Student: The target is a nucleotide pyrophosphohydrolase from Microbacteriaceae.

Target sequence: MTQDFATLNAHAMEVAAAYDDLSTKRIGRPWTNQEVALGFVGDVGDLAKIVMTLEGTRRIDGIGLEQLEHELCDAIWSCLVLADRFGIDIDEAFPRQMQDLVRHVSDLRADEASTDSATPAG

Starting nanobody sequence: EVQLVESGGGLVQPGGSLTLSCAASGFTVGLYLSAWYRQAPGKKRELVAGITSVGIILYMDSVKGRFTISRDNAKNSVYLQMNSLRAEDTAVYYCATRRREGGLPEFVWGQGTLVTVSS

The two are predicted to dock like this:
């Protein structure tokens, strides 16, 4: 059995439960869905800045793949939490969506190859 | 060391305006997500508006169109312009900035500033 998405999602939900406990201690309640979404948008902004730095738009000492790794993991975690909060079975939905997209892209590439190949032969 | 200090609260009539200020010290506020929260008597603290490190802004529906969050990086400060104030806006307003401490996202909170909207 490969390490699968369902196992990673279960670990993400253990972390979410721990954050809910901390938030309850600090502000008297778990984070709302809107607060999780705001945090995700914050993570996306931070990720964009790190990518622009690594691609040479500017150089900052100490910015490297470790910071990128952390922000990617934070962004992924936020998506998993939102899916769970809204009752989306993401460990089923994501593989299905990826399979559908691969099939769609394969069809598009086949159509382009057909158009290029078939025309001159007449 | 690390501090957020709110100011600008006070007594105002319905329909009036106030500007809240949040001065950060000990860290650069523009590197992090900042937000305004409020807590009315007997209620839990609730999000009002947020601004990300890249300037993306979110408002709660109850204040959208009336409140404006902004950030001045040169003054290391975050602001909340409150217009068309209503009695239900009466609350203690808190500035918060999300930082990471030991791998966990945690908010740094100010002490709060009281806004009272009363005729």
């Amino acid at each position: 059995m490969t390490q699968d998405f369902a196992t990673l999602n279960a670990h993400a939900m253990e972390v979410a439960a721990a954050y809910d406990d901390l938030s309850t201690k600090r502000i008297g309640r778990p984070w709302t869905n809107q607060e999780v979404a705001l945090g995700f948008v914050g993570d996306v902004g931070d990720l964009a800045k790190i990518v622009m730095t690594l691609e040479g738009t500017r150089r900052i000492d100490g910015i490297g793949l470790e910071q990128l790794e952390h922000e990617l993991c934070d962004a992924i975690w936020s998506c998993l939490v939102l899916a769970d909060r809204f009752g989306i079975d993401i460990d089923e939905a994501f593989p299905r969506q990826m399979q559908d997209l691969v099939r769609h892209v394969s069809d598009l590439r086949a159509d382009e190859a057909s158009t290029d190949s078939a025309t001159p032969a007449g | 060391e690390v501090q957020l200090v709110e100011s600008g609260g006070g007594l105002v009539q319905p329909g009036g305006s106030l500007t809240l200020s949040c001065a950060a010290s000990g860290f650069t506020v523009g590197l992090y997500l900042s937000a305004w929260y409020r807590q009315a008597p007997g209620k839990k603290r609730e999000l009002v508006a947020g601004i990300t490190s890249v300037g993306i802004i979110l408002y709660m529906d109850s204040v959208k169109g009336r409140f404006t969050i902004s950030r001045d990086n040169a003054k290391n400060s975050v602001y909340l312009q409150m217009n068309s104030l209503r009695a239900e806006d009466t609350a203690v307003y808190y500035c918060a900035t999300r930082r990471r401490e030991g791998g966990l996202p945690e908010f740094v909170w100010g002490q709060g500033t009281l806004v009272t909207v009363s005729s």

All structures and effects on binding here are computed estimates, untested by experiment.

In the first trial, what happens to binding if we go with S53Y+V54T+R98H+L104R?

Tutor: Predicted binding gets weaker, so the starting design remains our template, the best so far. In it, binder S53 hydrogen-bonds to target D46, V54 rests against target G45 and K49, R98 forms a salt bridge with target D43, and L104 meets target Y19. The variant cannot be placed reliably, and no single change can be blamed.

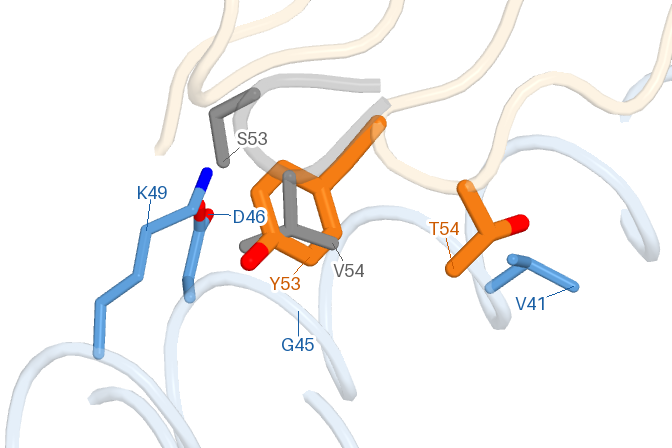
S53Y+V54T near target V41, G45, D46 and K49, with old side chains gray, new ones orange and target residues blue. These views use one predicted model apiece and draw its polar contacts as dashes; the description keeps to bonds found in a majority of the models.

Student: What does S53D+I56L+R98N+E106D do to the strength of the complex?

Tutor: It is predicted to weaken it, so the template stays. Binder I56 normally touches target V41, while E106 has no lasting partner. The variant's placement is uncertain, but a neutral asparagine cannot keep R98's salt bridge to target D43, which may contribute.

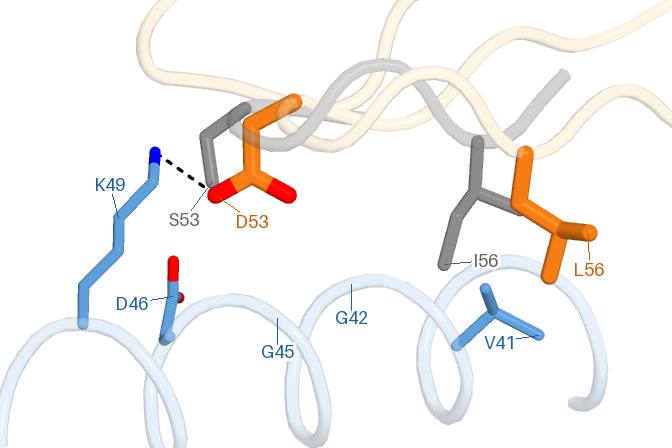
S53D+I56L beside target V41, G42, G45, D46 and K49.

Student: Could you help me understand how L31D affects recognition of the target?

Tutor: Predicted recognition improves, and L31D joins the template. Both residues at this CDR1 position only graze target D46 and K49, so the contacts don't explain the gain. Aspartate may suit the nearby lysine, or the surrounding water, better than leucine does.

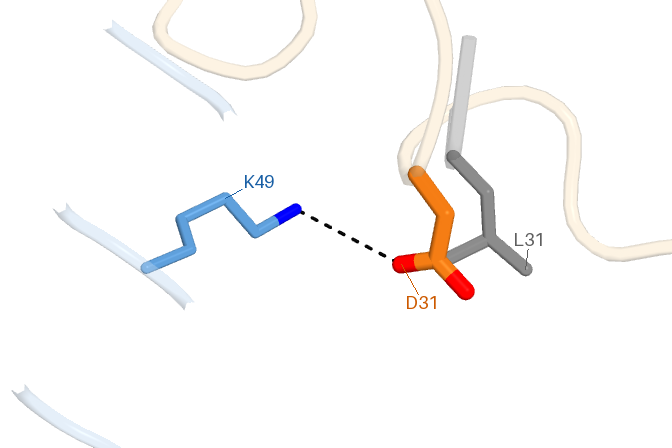
L31D with target K49.

Student: Would you classify L58F as affinity-enhancing, affinity-reducing or neutral?

Tutor: Neutral in the prediction, so the template keeps L58. This CDR2 leucine lies against target L38. Phenylalanine reaches target V41 as well, but the extra hydrophobic contact brings no evident benefit.

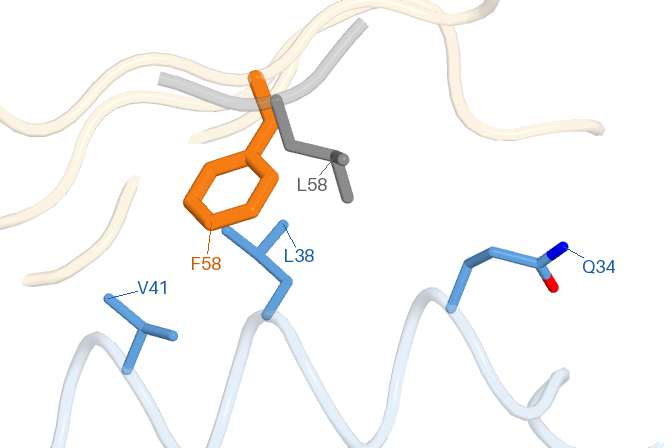
L58F near target Q34, L38 and V41.

Student: What happens to binding with D31G?

Tutor: It is expected to get weaker, so D31 stays. Glycine skims target D46 and K49 just as aspartate does. Since aspartate outperforms both leucine and glycine, its polar, charged side chain probably offers something beyond reduced bulk.

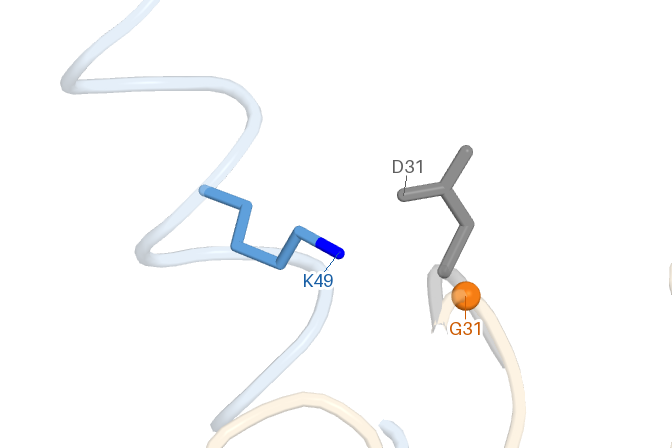
D31G with target K49.

Student: What does L58I do to the strength of the complex?

Tutor: It weakens the modelled complex greatly and is dropped. Leucine contacts target L38, whereas the isoleucine variant has no dependable binding arrangement. Given that phenylalanine is tolerated, the trouble may be branching close to the backbone rather than size.

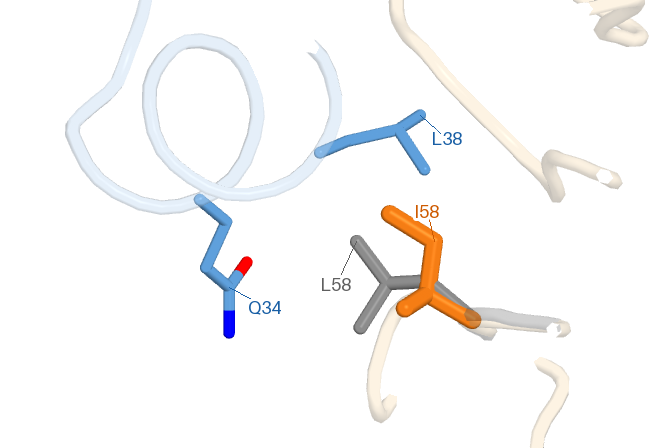
L58I laid onto the template's pose, with target Q34 and L38.

Student: How does T52W affect the binder's recognition of the target?

Tutor: Predicted recognition suffers badly, so T52 stays. This CDR2 threonine fits against target V41 and G42, where the glycine allows a close approach to the helix. Tryptophan plausibly lacks room, though the variant's geometry is too uncertain to confirm that.

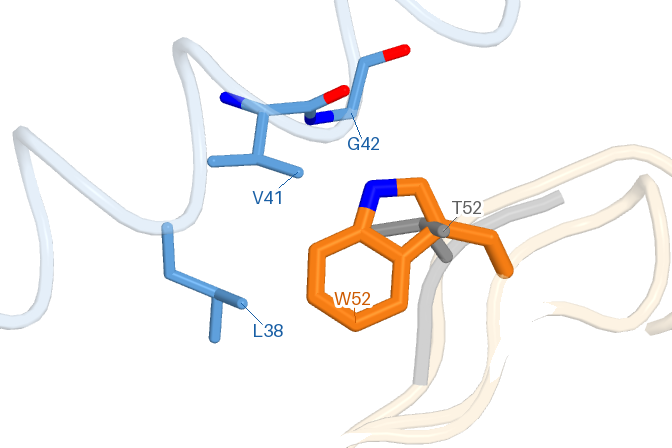
T52W beside target L38, V41 and G42.

Student: How would you classify the effect of S53D alone on affinity?

Tutor: Affinity-reducing, as computed, and the template keeps serine. Its hydrogen bond to target D46 gives way to a carboxylate beside that same acid. The new aspartate touches target G45 and forms a salt bridge with target K49, and binder R100 gains one with target D46. However, binder T52 loses target G42, and binder V54 loses target K49. Repulsion and looser packing seem to outweigh the new charge pairs.

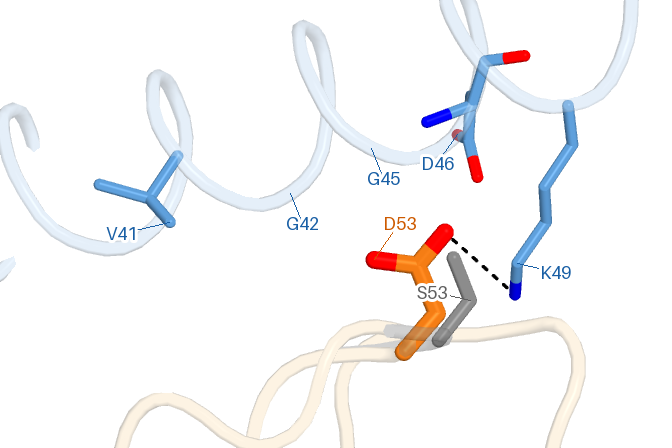
S53D among target V41, G42, G45, D46 and K49.

Student: What happens to binding if we go with Y32H?

Tutor: It is predicted to improve, and Y32H enters the template. Neither residue at this CDR1 position keeps a contact with the target, so any explanation, such as altered loop shape, is speculative.

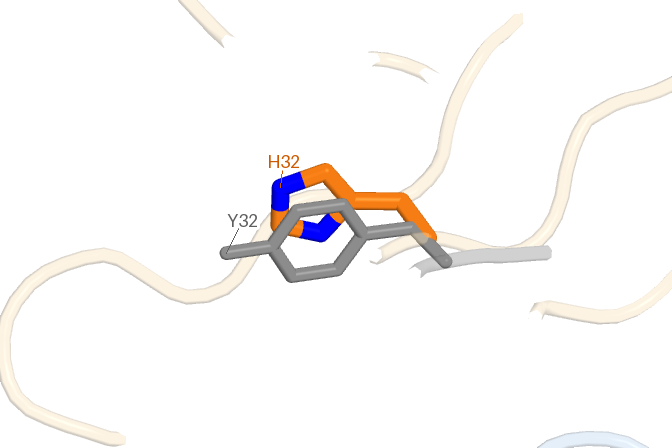
Y32H, with no target residue close enough to draw.

Student: What does S53W do to the complex's strength?

Tutor: It sharply weakens it in the prediction, so S53 remains. The variant has no trustworthy placement. A large ring probably cannot fit where the small serine hydroxyl bonds to target D46.

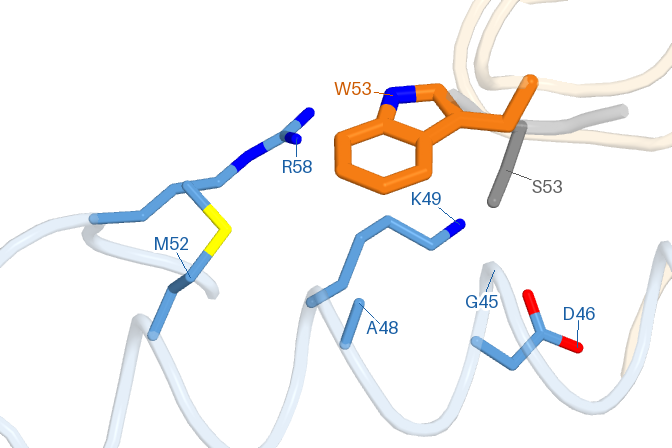
S53W near target G45, D46, A48, K49, M52 and R58.

Student: I wonder how G50I+S53V+V54W+I56Y affects recognition.

Tutor: Modelled recognition suffers greatly, and none of these changes is kept. In the template, binder G50 just brushes target L38, while S53, V54 and I56 line the target helix from V41 to K49. Added bulk may crowd that face, and valine removes serine's hydroxyl, but the variant's position is unresolved and the causes cannot be separated.

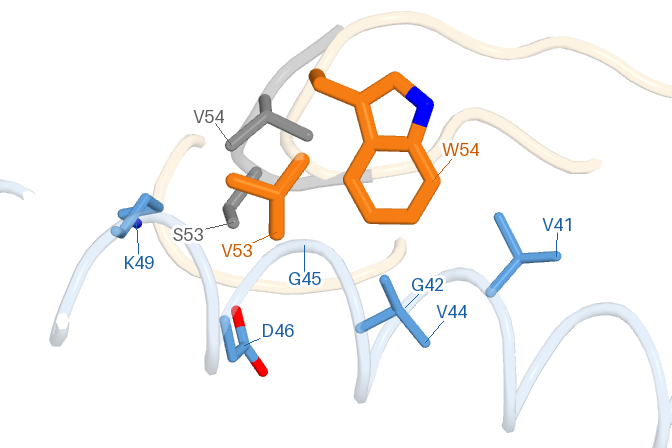
S53V+V54W with target V41, G42, V44, G45, D46 and K49.

Student: Is P105Y affinity-enhancing, affinity-reducing or neutral?

Tutor: Affinity-enhancing by prediction, so it joins the template. The CDR3 proline touches target Y19, while tyrosine hydrogen-bonds to target E71 and lies against target D74. Its reach and hydroxyl appear to suit this acidic patch, even though binder R100 loses its salt bridge to target D43.

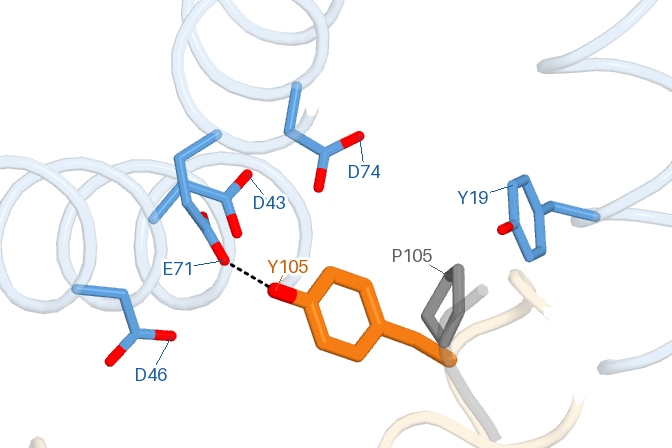
P105Y near target Y19, D43, D46, E71 and D74.

Student: What happens to binding with R100K+L104I+E106V+F107Y?

Tutor: Predicted binding improves, and the whole set is carried forward. Binder R100 has a hydrogen bond to target H70 and salt bridges to target E71 and D74. Lysine gives up H70, keeps those acids and adds target D43 and D46. Binder I104 settles against target Y19, which leucine by now only grazes, and Y107 meets target W31, where phenylalanine just skims target R26. Position 106 still lacks a steady partner.

Elsewhere, binder Y105 gains packing with target Y19 and W31, and binder R98 with target G39. Better charge pairing and a snugger CDR3 could both help, but no individual change can take the credit.

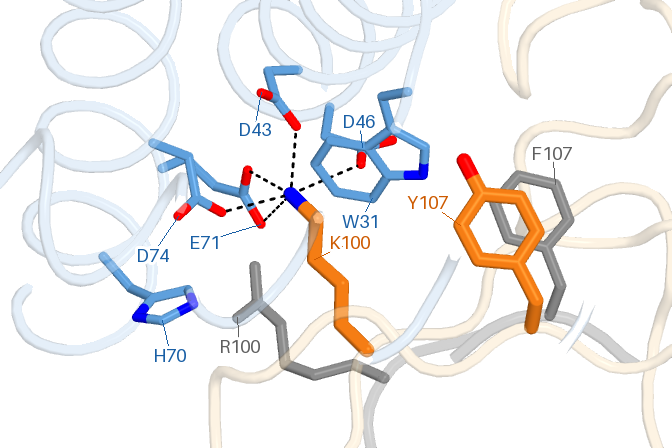
R100K+F107Y with target W31, D43, D46, H70, E71 and D74.

Student: What does Y107V do to the strength of the complex?

Tutor: Nothing notable is predicted, so Y107 stays. Valine loses the contact with target W31 and scarcely reaches target R26, suggesting that an aromatic ring here is dispensable.

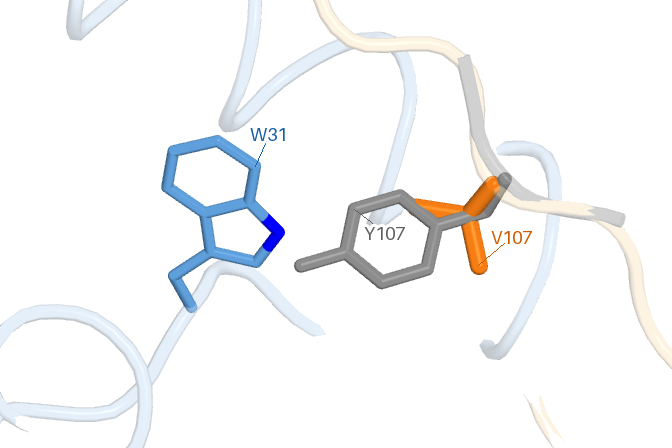
Y107V beside target W31.

Student: Could you explain the effect of L58M on recognition?

Tutor: Predicted recognition looks essentially the same, and leucine is retained. In the current template it touches target L38 and V41, as does methionine. Like phenylalanine, methionine is hydrophobic and lacks isoleucine's branch next to the backbone.

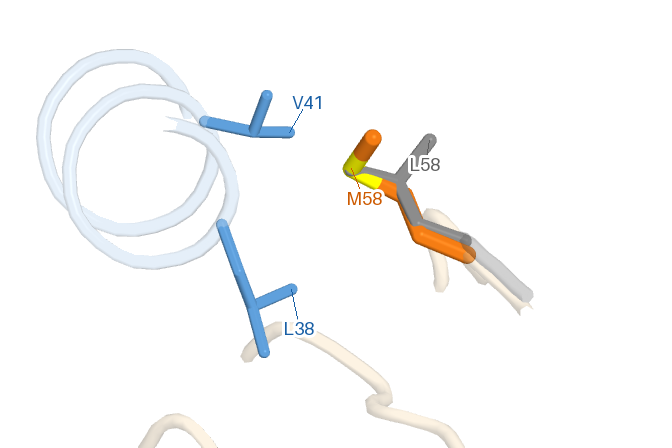
L58M with target L38 and V41.

Student: How would you classify T52N+R98K+I104F+Y107L?

Tutor: Strongly affinity-reducing in the prediction, so the template stands. Binder N52 gains a hydrogen bond to the backbone of target V41 but loses target G42. K98 keeps the salt bridge to target D43 but loses arginine's packing and backbone hydrogen bond at target G39. F104 still meets target Y19, while L107 leaves target W31.

Binder S53 also loses its bond to target D46, and Y105 loses its bond to target D43 and its contact with target W77. These scattered losses may add up, though no single change is isolated.

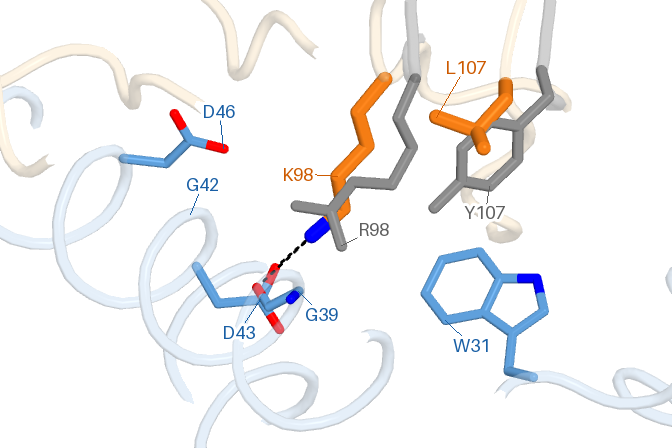
R98K+Y107L near target W31, G39, G42, D43 and D46.

Student: Which design comes out best overall?

Tutor: The one carrying L31D+Y32H+R100K+L104I+P105Y+E106V+F107Y. It is predicted to bind far better than the starting design, with a confidently modelled interface.

Its sequence is: EVQLVESGGGLVQPGGSLTLSCAASGFTVGDHLSAWYRQAPGKKRELVAGITSVGIILYMDSVKGRFTISRDNAKNSVYLQMNSLRAEDTAVYYCATRRKEGGIYVYVWGQGTLVTVSS

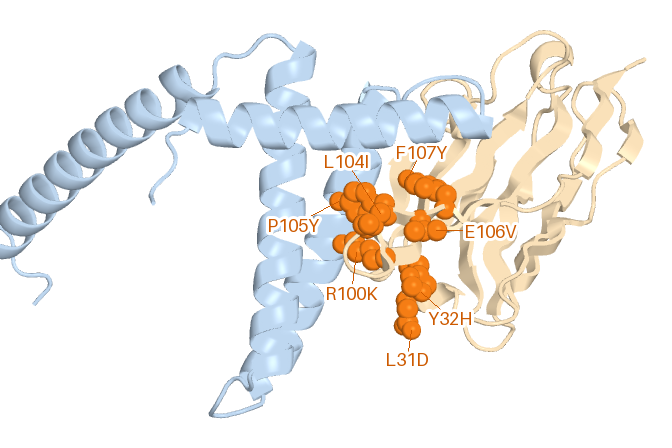
The whole final complex, with the target pale blue, the binder pale orange and side chains that differ from the start as orange spheres.

Student: So what does this target want from a binder?

Tutor: The predictions favor a CDR3 that brings positive charge and hydrogen-bond donors to the target's acids. Binder R98 engages target D43 and the G39 backbone, and K100 sits among target D43, D46, E71 and D74. Tyrosine at binder 105 helps on its own, and in the final design it bonds to target D43 and nestles against target Y19, W31 and W77.

In CDR2, they favor small residues against the target helix, particularly T52 and S53, and a hydrophobic leucine, methionine or phenylalanine at 58. In CDR1 they prefer D31 and H32, for reasons the contacts leave open. The framework also takes part, with binder Y37 bonding to target E35 and L47 covering target L38, though no trial tests those positions.

Binder position 107 looks tolerant. The predictions argue against tryptophan at 52 or 53, aspartate at 53 beside target D46, and isoleucine at 58. Replacing R98 also looks risky, although every variant that does so carries other changes too.